# Fitting a minibinder to a FliN-like protein

A surface that mixes hydrophobic side chains with charged ones poses an awkward chemical problem. Covering nonpolar groups releases water and generally favors association, but covering a charge is costly unless something replaces the water around it. A binder has to manage both while matching the shape of the site.

The target here presents such a surface, mostly on helices. It is a flagellar motor switch protein FliN-like C-terminal domain-containing protein from Candidatus Curtissbacteria, and the sequence used may be just one domain of it.

Target sequence: MVGKDREDFASGLEGMVRERTGAELADVRALTELDVTELIRDLDVTTNTLLQIERIPKEMRSQDVKGQHLFNCGKVTVLNSVLTLLGQEKVVQAITRRAEAIREDRRREPAVSNF

The starting minibinder has 74 residues and four helices: MKKILLKILYFLSKVRHSQKIMIIAGFFLKKNFGPPFEGDIEEFIKDYLEYTGMTEEEFKEEQKEFKEAMEKLF

Structure prediction before any mutation:
Amino acid sequence: MVGKDREDFASGLEGMVRERTGAELADVRALTELDVTELIRDLDVTTNTLLQIERIPKEMRSQDVKGQHLFNCGKVTVLNSVLTLLGQEKVVQAITRRAEAIREDRRREPAVSNF
Amino acid sequence: MKKILLKILYFLSKVRHSQKIMIIAGFFLKKNFGPPFEGDIEEFIKDYLEYTGMTEEEFKEEQKEFKEAMEKLF
């Protein structure tokens, strides 16, 4: 039923787009209505969630965990993009660098204290 | 950046709790803007196809539908 799933998805997306654009037809000013502090918090939470999921071997991930992984990968991409456009590059880089440092430590020594 | 990208990102930020939209938007942004983000895009696509059971051609159609829906904002 791929065609039905596609129609349902496209129809739902168009509805959300229509609702949002019908309420506010803003240019640059629409971005000033975003709560930057909340978006930064969401990026940090999303990034930490990915780090937690990555500790689960891929073959052991449930369907729900697989979905959460995909969701958070997409969400990080969106949040990074919007926060960068909002001039928050320094915070985005800090969160990203911390996550990469954790990943690098895991690749070198999965357990520092020999757990 | 273009006024259109700003509007798209504003919309995506308002619906950031939607799993399906965030996954598809992630593909769209990685493909079109190349941000330095999580994971390999090819591995991301492979995982998505396995998760949904869709074919590569169905995936391309979904991406086309997303792009067309975003263009309707304007």

All structures and binding changes described here are computational predictions, not experimental observations. Each design makes one mutation in the parent, meaning the best design up to that point, and is compared with it.

## The first loop and helix 2

The binder mutation R16L is predicted to impair binding severely. In the parent, this arginine extends from the loop after helix 1 to form salt bridges with target E38 and D42, while also lying against target L39 and K75. Leucine makes no lasting contact with the target, and farther away binder K20, E58 and E61 lose contacts too. A shorter, branched side chain seems unable to reach into the site, although this design cannot separate the effects of shape and charge.

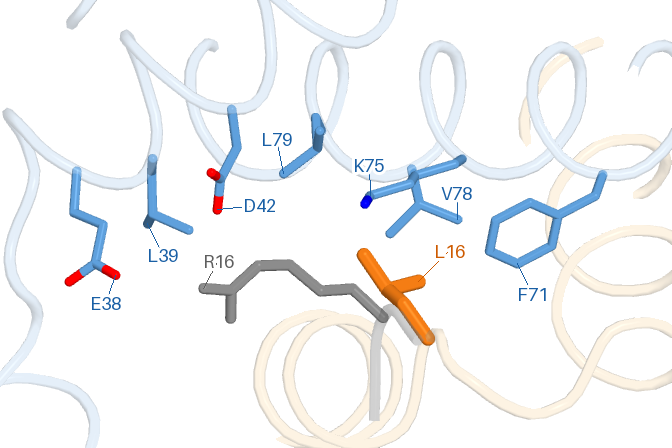
R16L near target E38, L39, D42 and K75, with the old side chain in gray, the new one in orange and target residues in blue. Here and below, any dashes link polar atoms that lie close in one sampled model; only those that persist from model to model count as bonds in the text.

With M22Y, in binder helix 2, the modelled interaction gets weaker. Methionine lies against target F71, K75 and V78, and tyrosine meets the same residues. However, the binder shifts, and its helix 1 loses contacts with target L31, S81 and L85. The rigid ring probably fits here only at a cost to packing elsewhere.

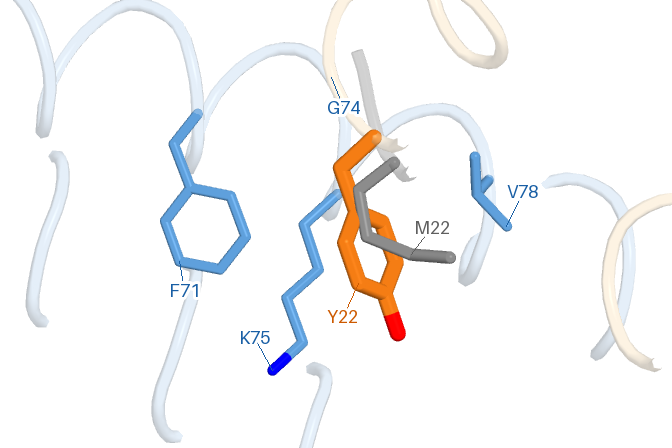
M22Y with target F71, G74, K75 and V78.

## Around target T77 and S81

P35L, in the loop after binder helix 2, improves predicted binding. Proline only grazes target T77, and leucine only grazes target S81, so direct packing explains little. Binder E38 gains a backbone hydrogen bond to target T77, while binder F11, I21 and L29 each give up some packing. Removing proline's constraint on the backbone may let the loop settle more favorably. This design becomes the parent.

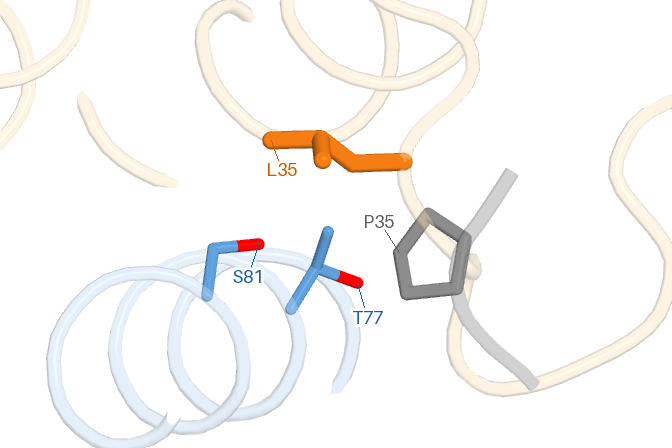
P35L beside target T77 and S81.

Two residues along the binder loop, F37L leaves predicted binding essentially unchanged. Phenylalanine rests against target T77, whereas leucine merely brushes it and target C73. Binder L29 and P36 pick up contacts with T77, which may compensate. An aromatic ring appears dispensable when another sizeable hydrophobic group replaces it. The parent keeps F37.

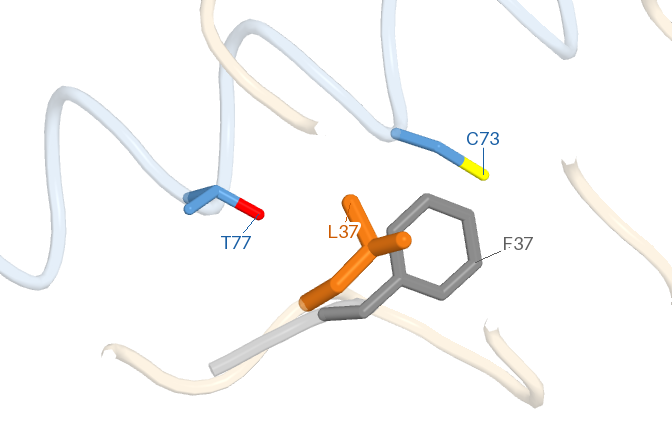
F37L near target C73 and T77.

## The face of helices 1 and 2

Made in the parent carrying L35, M22Y is predicted to destabilize the complex greatly. Tyrosine again keeps methionine's partners, target F71, K75 and V78, but binder R16 loses its contact with K75. That small difference hardly explains so large a penalty. With both parents, though, the results suggest that a bulky ring fits this spot poorly.

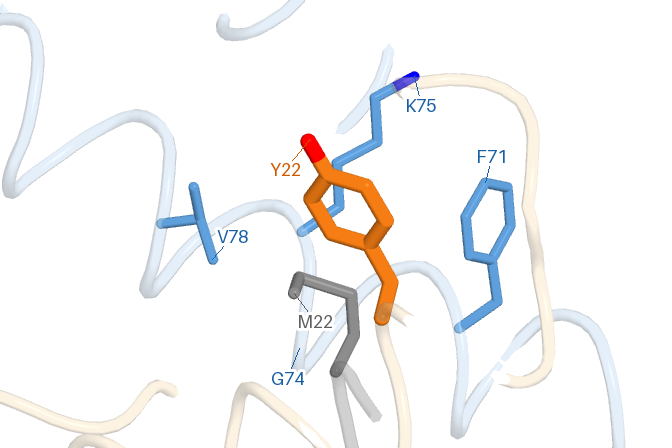
M22Y in the L35 parent, with target F71, G74, K75 and V78.

Y10I, in binder helix 1, makes little difference to the modelled interaction. Tyrosine and isoleucine both lie against target L31. A hydrophobic contact with leucine requires neither a ring nor a hydroxyl, which may be why either serves. The mutation is not retained.

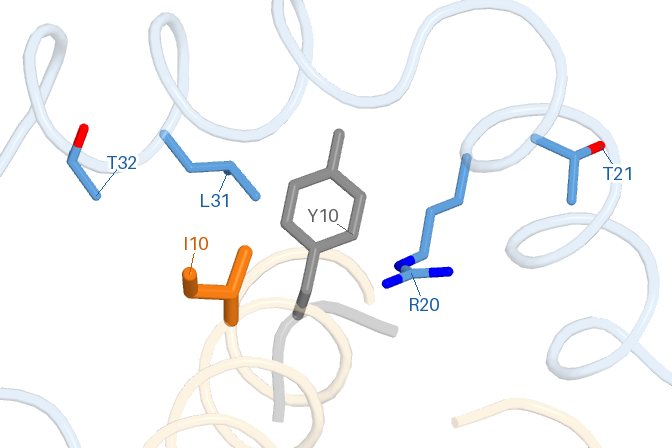
Y10I among target R20, T21, L31 and T32.

## The helices bearing target F71 and V78

The binder loop mutation F37S sharply reduces predicted binding. Serine still touches target T77, as phenylalanine does, but the backbone hydrogen bond from neighboring binder E38 to T77 disappears. A new hydrogen bond between binder Q19 and the backbone of target G67 does not make up for the change. Since leucine is tolerated at 37, the likely requirement is enough hydrophobic bulk to support the loop.

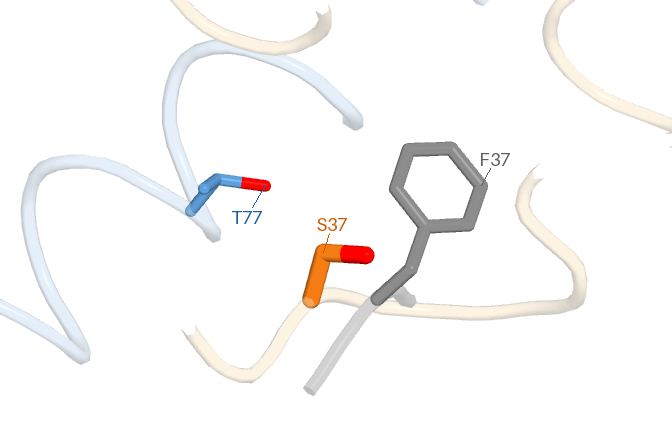
F37S beside target T77.

L29W, in binder helix 2, is predicted to impair binding. Tryptophan keeps leucine's contact with target V78 and adds a hydrogen bond to target S81. Yet the binder moves and helix 1 repacks: its L9 leaves target S81 and V82, and its L12 trades target V78 for V82. The large indole seems to disturb more than its hydrogen bond repays.

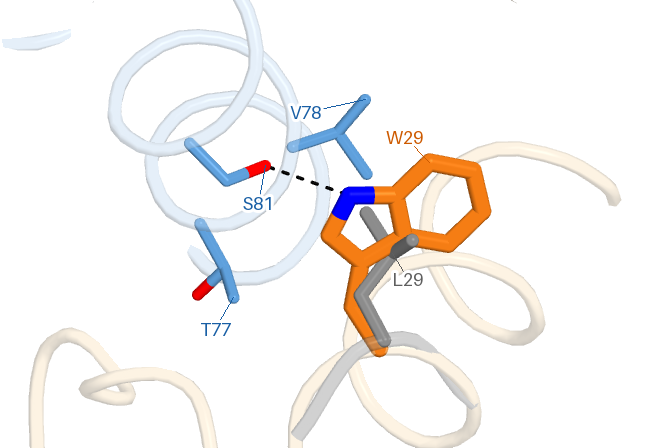
L29W with target T77, V78 and S81.

Predicted binding also falls with M22Q. Glutamine at this binder position keeps the contacts with target F71 and K75 but loses V78, and the binder's placement changes. Glutamine resembles methionine in length and flexibility, but ends in an amide that prefers water or hydrogen-bond partners. That polar tip is probably a poor match for valine.

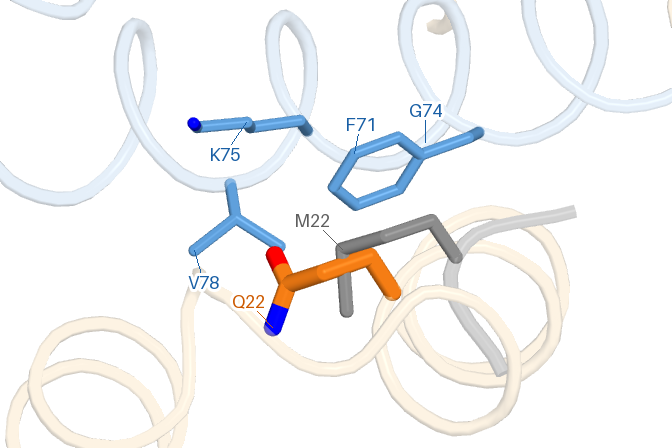
M22Q with target F71, G74, K75 and V78.

E38P, in the binder loop, has no appreciable effect on predicted binding. The glutamate touches target L50 and V76, makes its backbone hydrogen bond to T77 and pairs with R103, but it also sits near the like charge of target E100. Proline contacts only target C73 and V76. The binder shifts and gains packing through its L9, L29 and F37. Relief of repulsion and the new packing plausibly offset the lost bonds. The parent stays as it is.

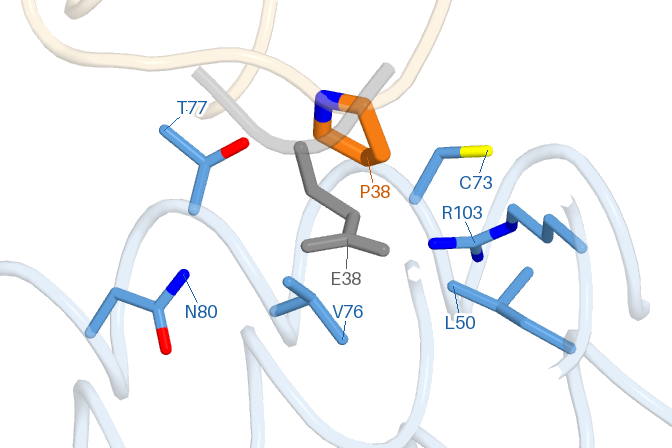
E38P near target L50, C73, V76, T77 and R103.

With binder M22L, the modelled interaction gets much weaker. Leucine is hydrophobic and reaches the same target residues as methionine, F71, K75 and V78, so the contacts do not explain the loss. One possibility is that its branched end cannot adopt the shape of methionine's slender chain. Touching the same neighbors need not mean fitting them equally well.

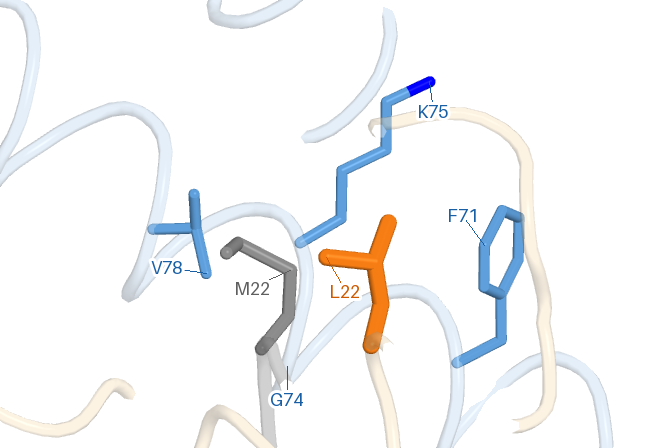
M22L with target F71, G74, K75 and V78.

## Helices 3 and 4

L73I, near the end of binder helix 4, leaves predicted binding about where it was. In the parent, leucine makes only glancing contact with target R20. Isoleucine lies against target E14 and V17, and binder F11, V15 and I21 gain contacts with target M16 or V17. The extra packing brings no clear benefit, suggesting a permissive edge of the interface, and the mutation is not kept.

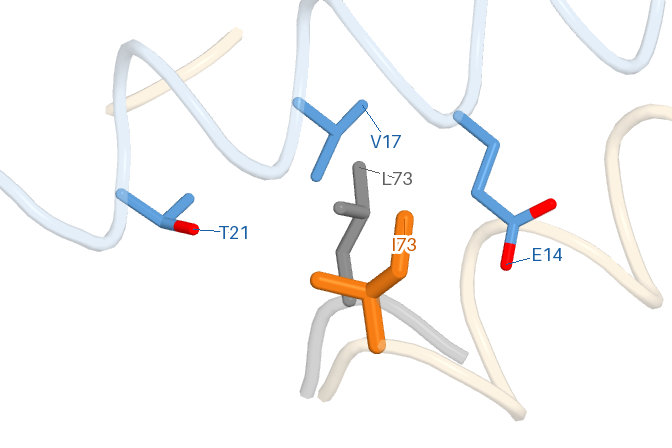
L73I near target E14, V17 and T21, with the old binder laid onto the new pose.

Y51T, in binder helix 3, is likewise neutral for predicted binding. Tyrosine spans target Q63, K66, G67 and L70, with a backbone hydrogen bond to Q63, while threonine reaches only K66. The salt bridge from binder D47 to target K58 also goes. Gains by binder F11 and S13 in helix 1 may compensate, or this broad patch may contribute less than its size suggests. Y51 remains in the parent.

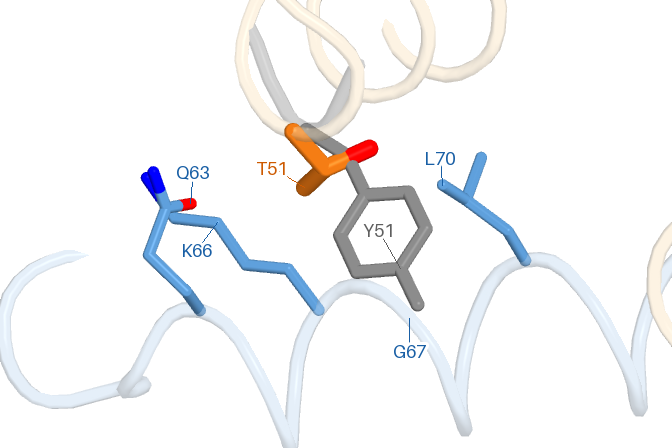
Y51T with target Q63, K66, G67 and L70, with the old binder laid onto the new pose.

## Near target K75 and M16

The binder mutation M22I is predicted to destabilize the complex markedly. Isoleucine keeps target F71 and K75 but touches G74 in place of V78. The binder shifts, and its R16 loses target L39, D42 and K75. Branching close to the backbone probably crowds the site while shortening the reach. Taken together, the substitutions at 22 point to a need for a side chain that is both unbranched and nonpolar.

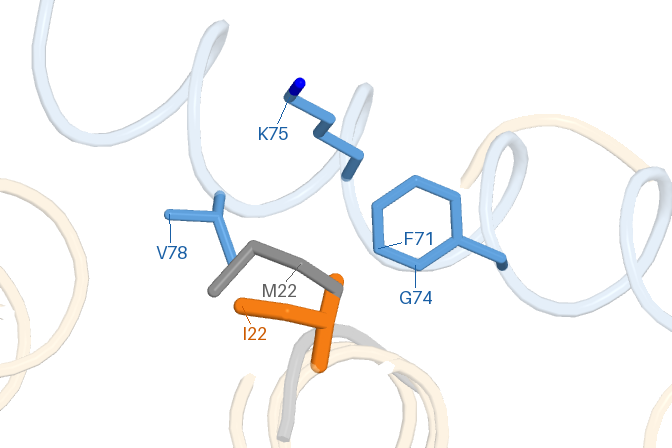
M22I with target F71, G74, K75 and V78.

R16M leaves the modelled interaction about as strong as the parent's. The binder's arginine gives up its salt bridge to target D42 and its contacts with L39 and K75, and methionine settles against target V78 and L79 instead. Binder K72 also gains a salt bridge to target E14. Positive charge at 16 therefore appears optional. Unlike leucine, a long, flexible side chain may be able to find an alternative hydrophobic site. The parent keeps arginine.

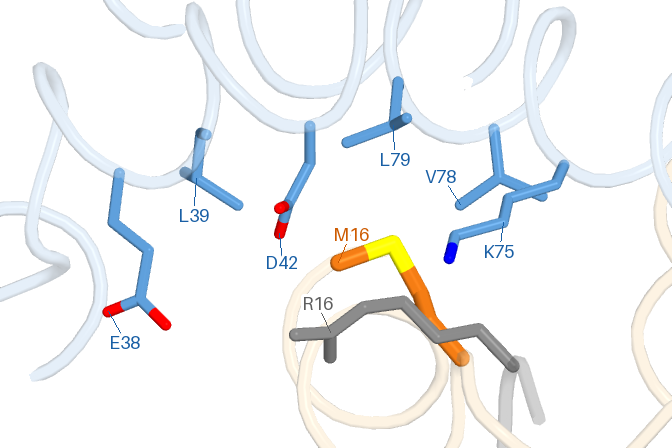
R16M among target E38, L39, D42, K75, V78 and L79.

At the next binder position, H17V greatly reduces predicted binding. Histidine only skims target F71, whereas valine lies against target M16. Several helix 1 contacts appear, but binder R16 loses its hold on target L39, D42 and K75. Valine's branched, hydrophobic side chain may pull the loop into an arrangement that leaves the arginine without a useful site.

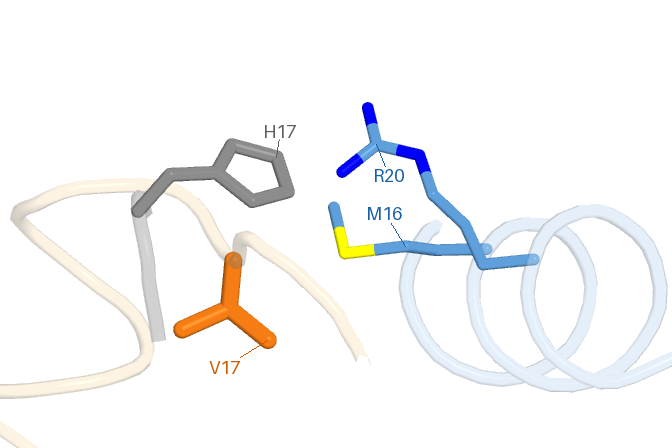
H17V near target M16 and R20, with the old binder laid onto the new pose.

## Helix 1 and the loop that follows

L6V, in binder helix 1, is predicted to stabilize the complex. Leucine contacts target L85 in the parent, while valine contacts target L31. Along the same helix, binder F11 gains target L13 and V17, and binder S13 gains target V82. The smaller hydrophobic side chain may let the helix seat better, although the same gains accompany the neutral Y51T and cannot be the whole explanation. This design, carrying V6 and L35, becomes the parent.

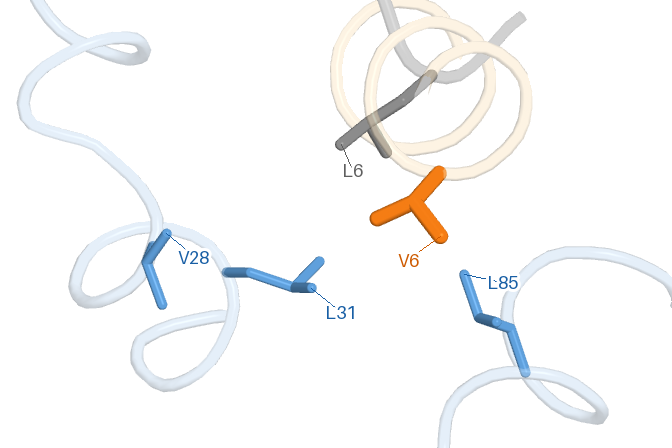
L6V with target V28, L31 and L85.

With binder H17S, predicted binding is effectively unchanged. Serine, like histidine, makes only marginal contact with target F71. Set beside the valine result from the earlier parent, this suggests that the histidine ring matters little and that a polar residue leaves the loop undisturbed. The mutation is not carried forward.

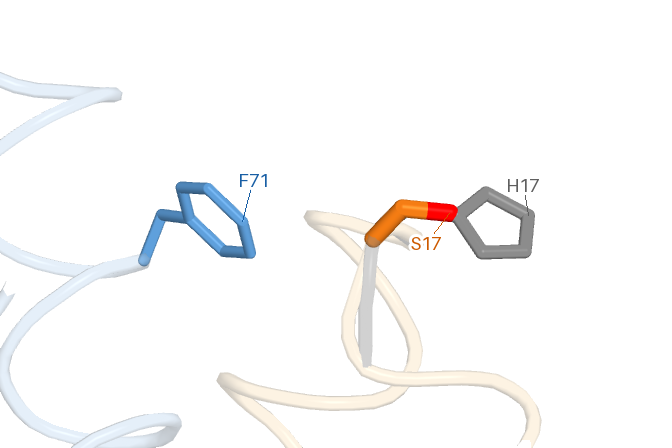
H17S beside target F71.

Binder R16F makes the modelled interaction far weaker. Phenylalanine retains the contact with target K75 but loses L39 and the salt bridges to target E38 and D42. The binder shifts, and its V6, L9 and Y10 lose contacts in helix 1. The rigid ring apparently can neither replace arginine's ionic interactions nor bend toward the hydrophobic site that methionine finds.

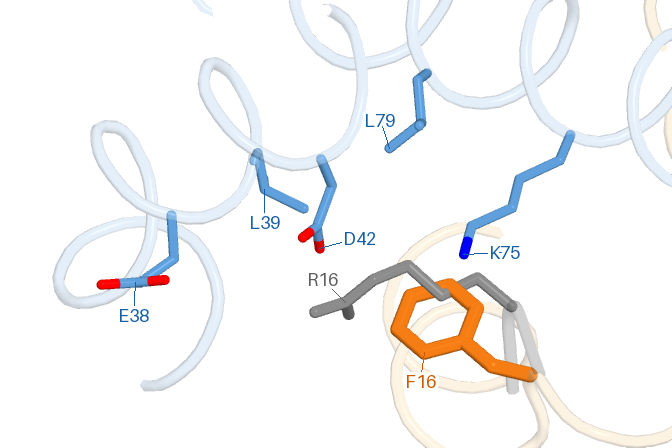
R16F among target E38, L39, D42, K75 and L79.

## What this target wants from a binder

The best design overall combines P35L and L6V, and its predicted binding is greatly improved over the start, with a confidently modelled interface.

Final sequence: MKKILVKILYFLSKVRHSQKIMIIAGFFLKKNFGLPFEGDIEEFIKDYLEYTGMTEEEFKEEQKEFKEAMEKLF

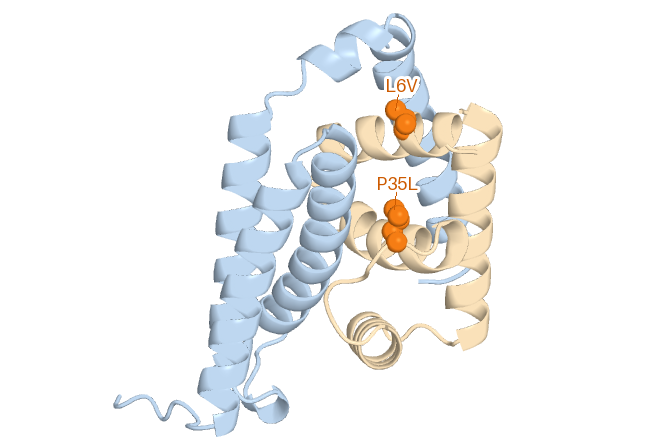
The final complex, with the target in pale blue, the binder in pale orange and the side chains that differ from the start as orange spheres.

The predictions favor a broad hydrophobic face with closely fitted side chains. Binder helix 1 covers target L31, V82 and L85, and reaches target L13, M16 and V17 through F11, while helix 2 covers target L70, F71 and V78. Binder M22, against target F71, K75 and V78, looks especially demanding, since aromatic, branched and polar replacements all reduce predicted binding. Binder position 16 favors a long, flexible side chain, either arginine reaching target E38 and D42 or methionine reaching target V78 and L79.

Near target T77 and S81, the predictions favor leucine over proline at binder 35, a sizeable hydrophobic residue at 37, and leucine over tryptophan at 29. Valine is preferred to leucine at binder 6, and histidine or serine to valine at 17. Binder positions 10, 38, 51 and 73 each tolerate the one substitution tried.

The changes to avoid, by these predictions, are rings or branched hydrophobic side chains at binder 16 and 22, a polar tip at 22, a small polar residue at 37, and added bulk that wins a local contact while displacing helix 1.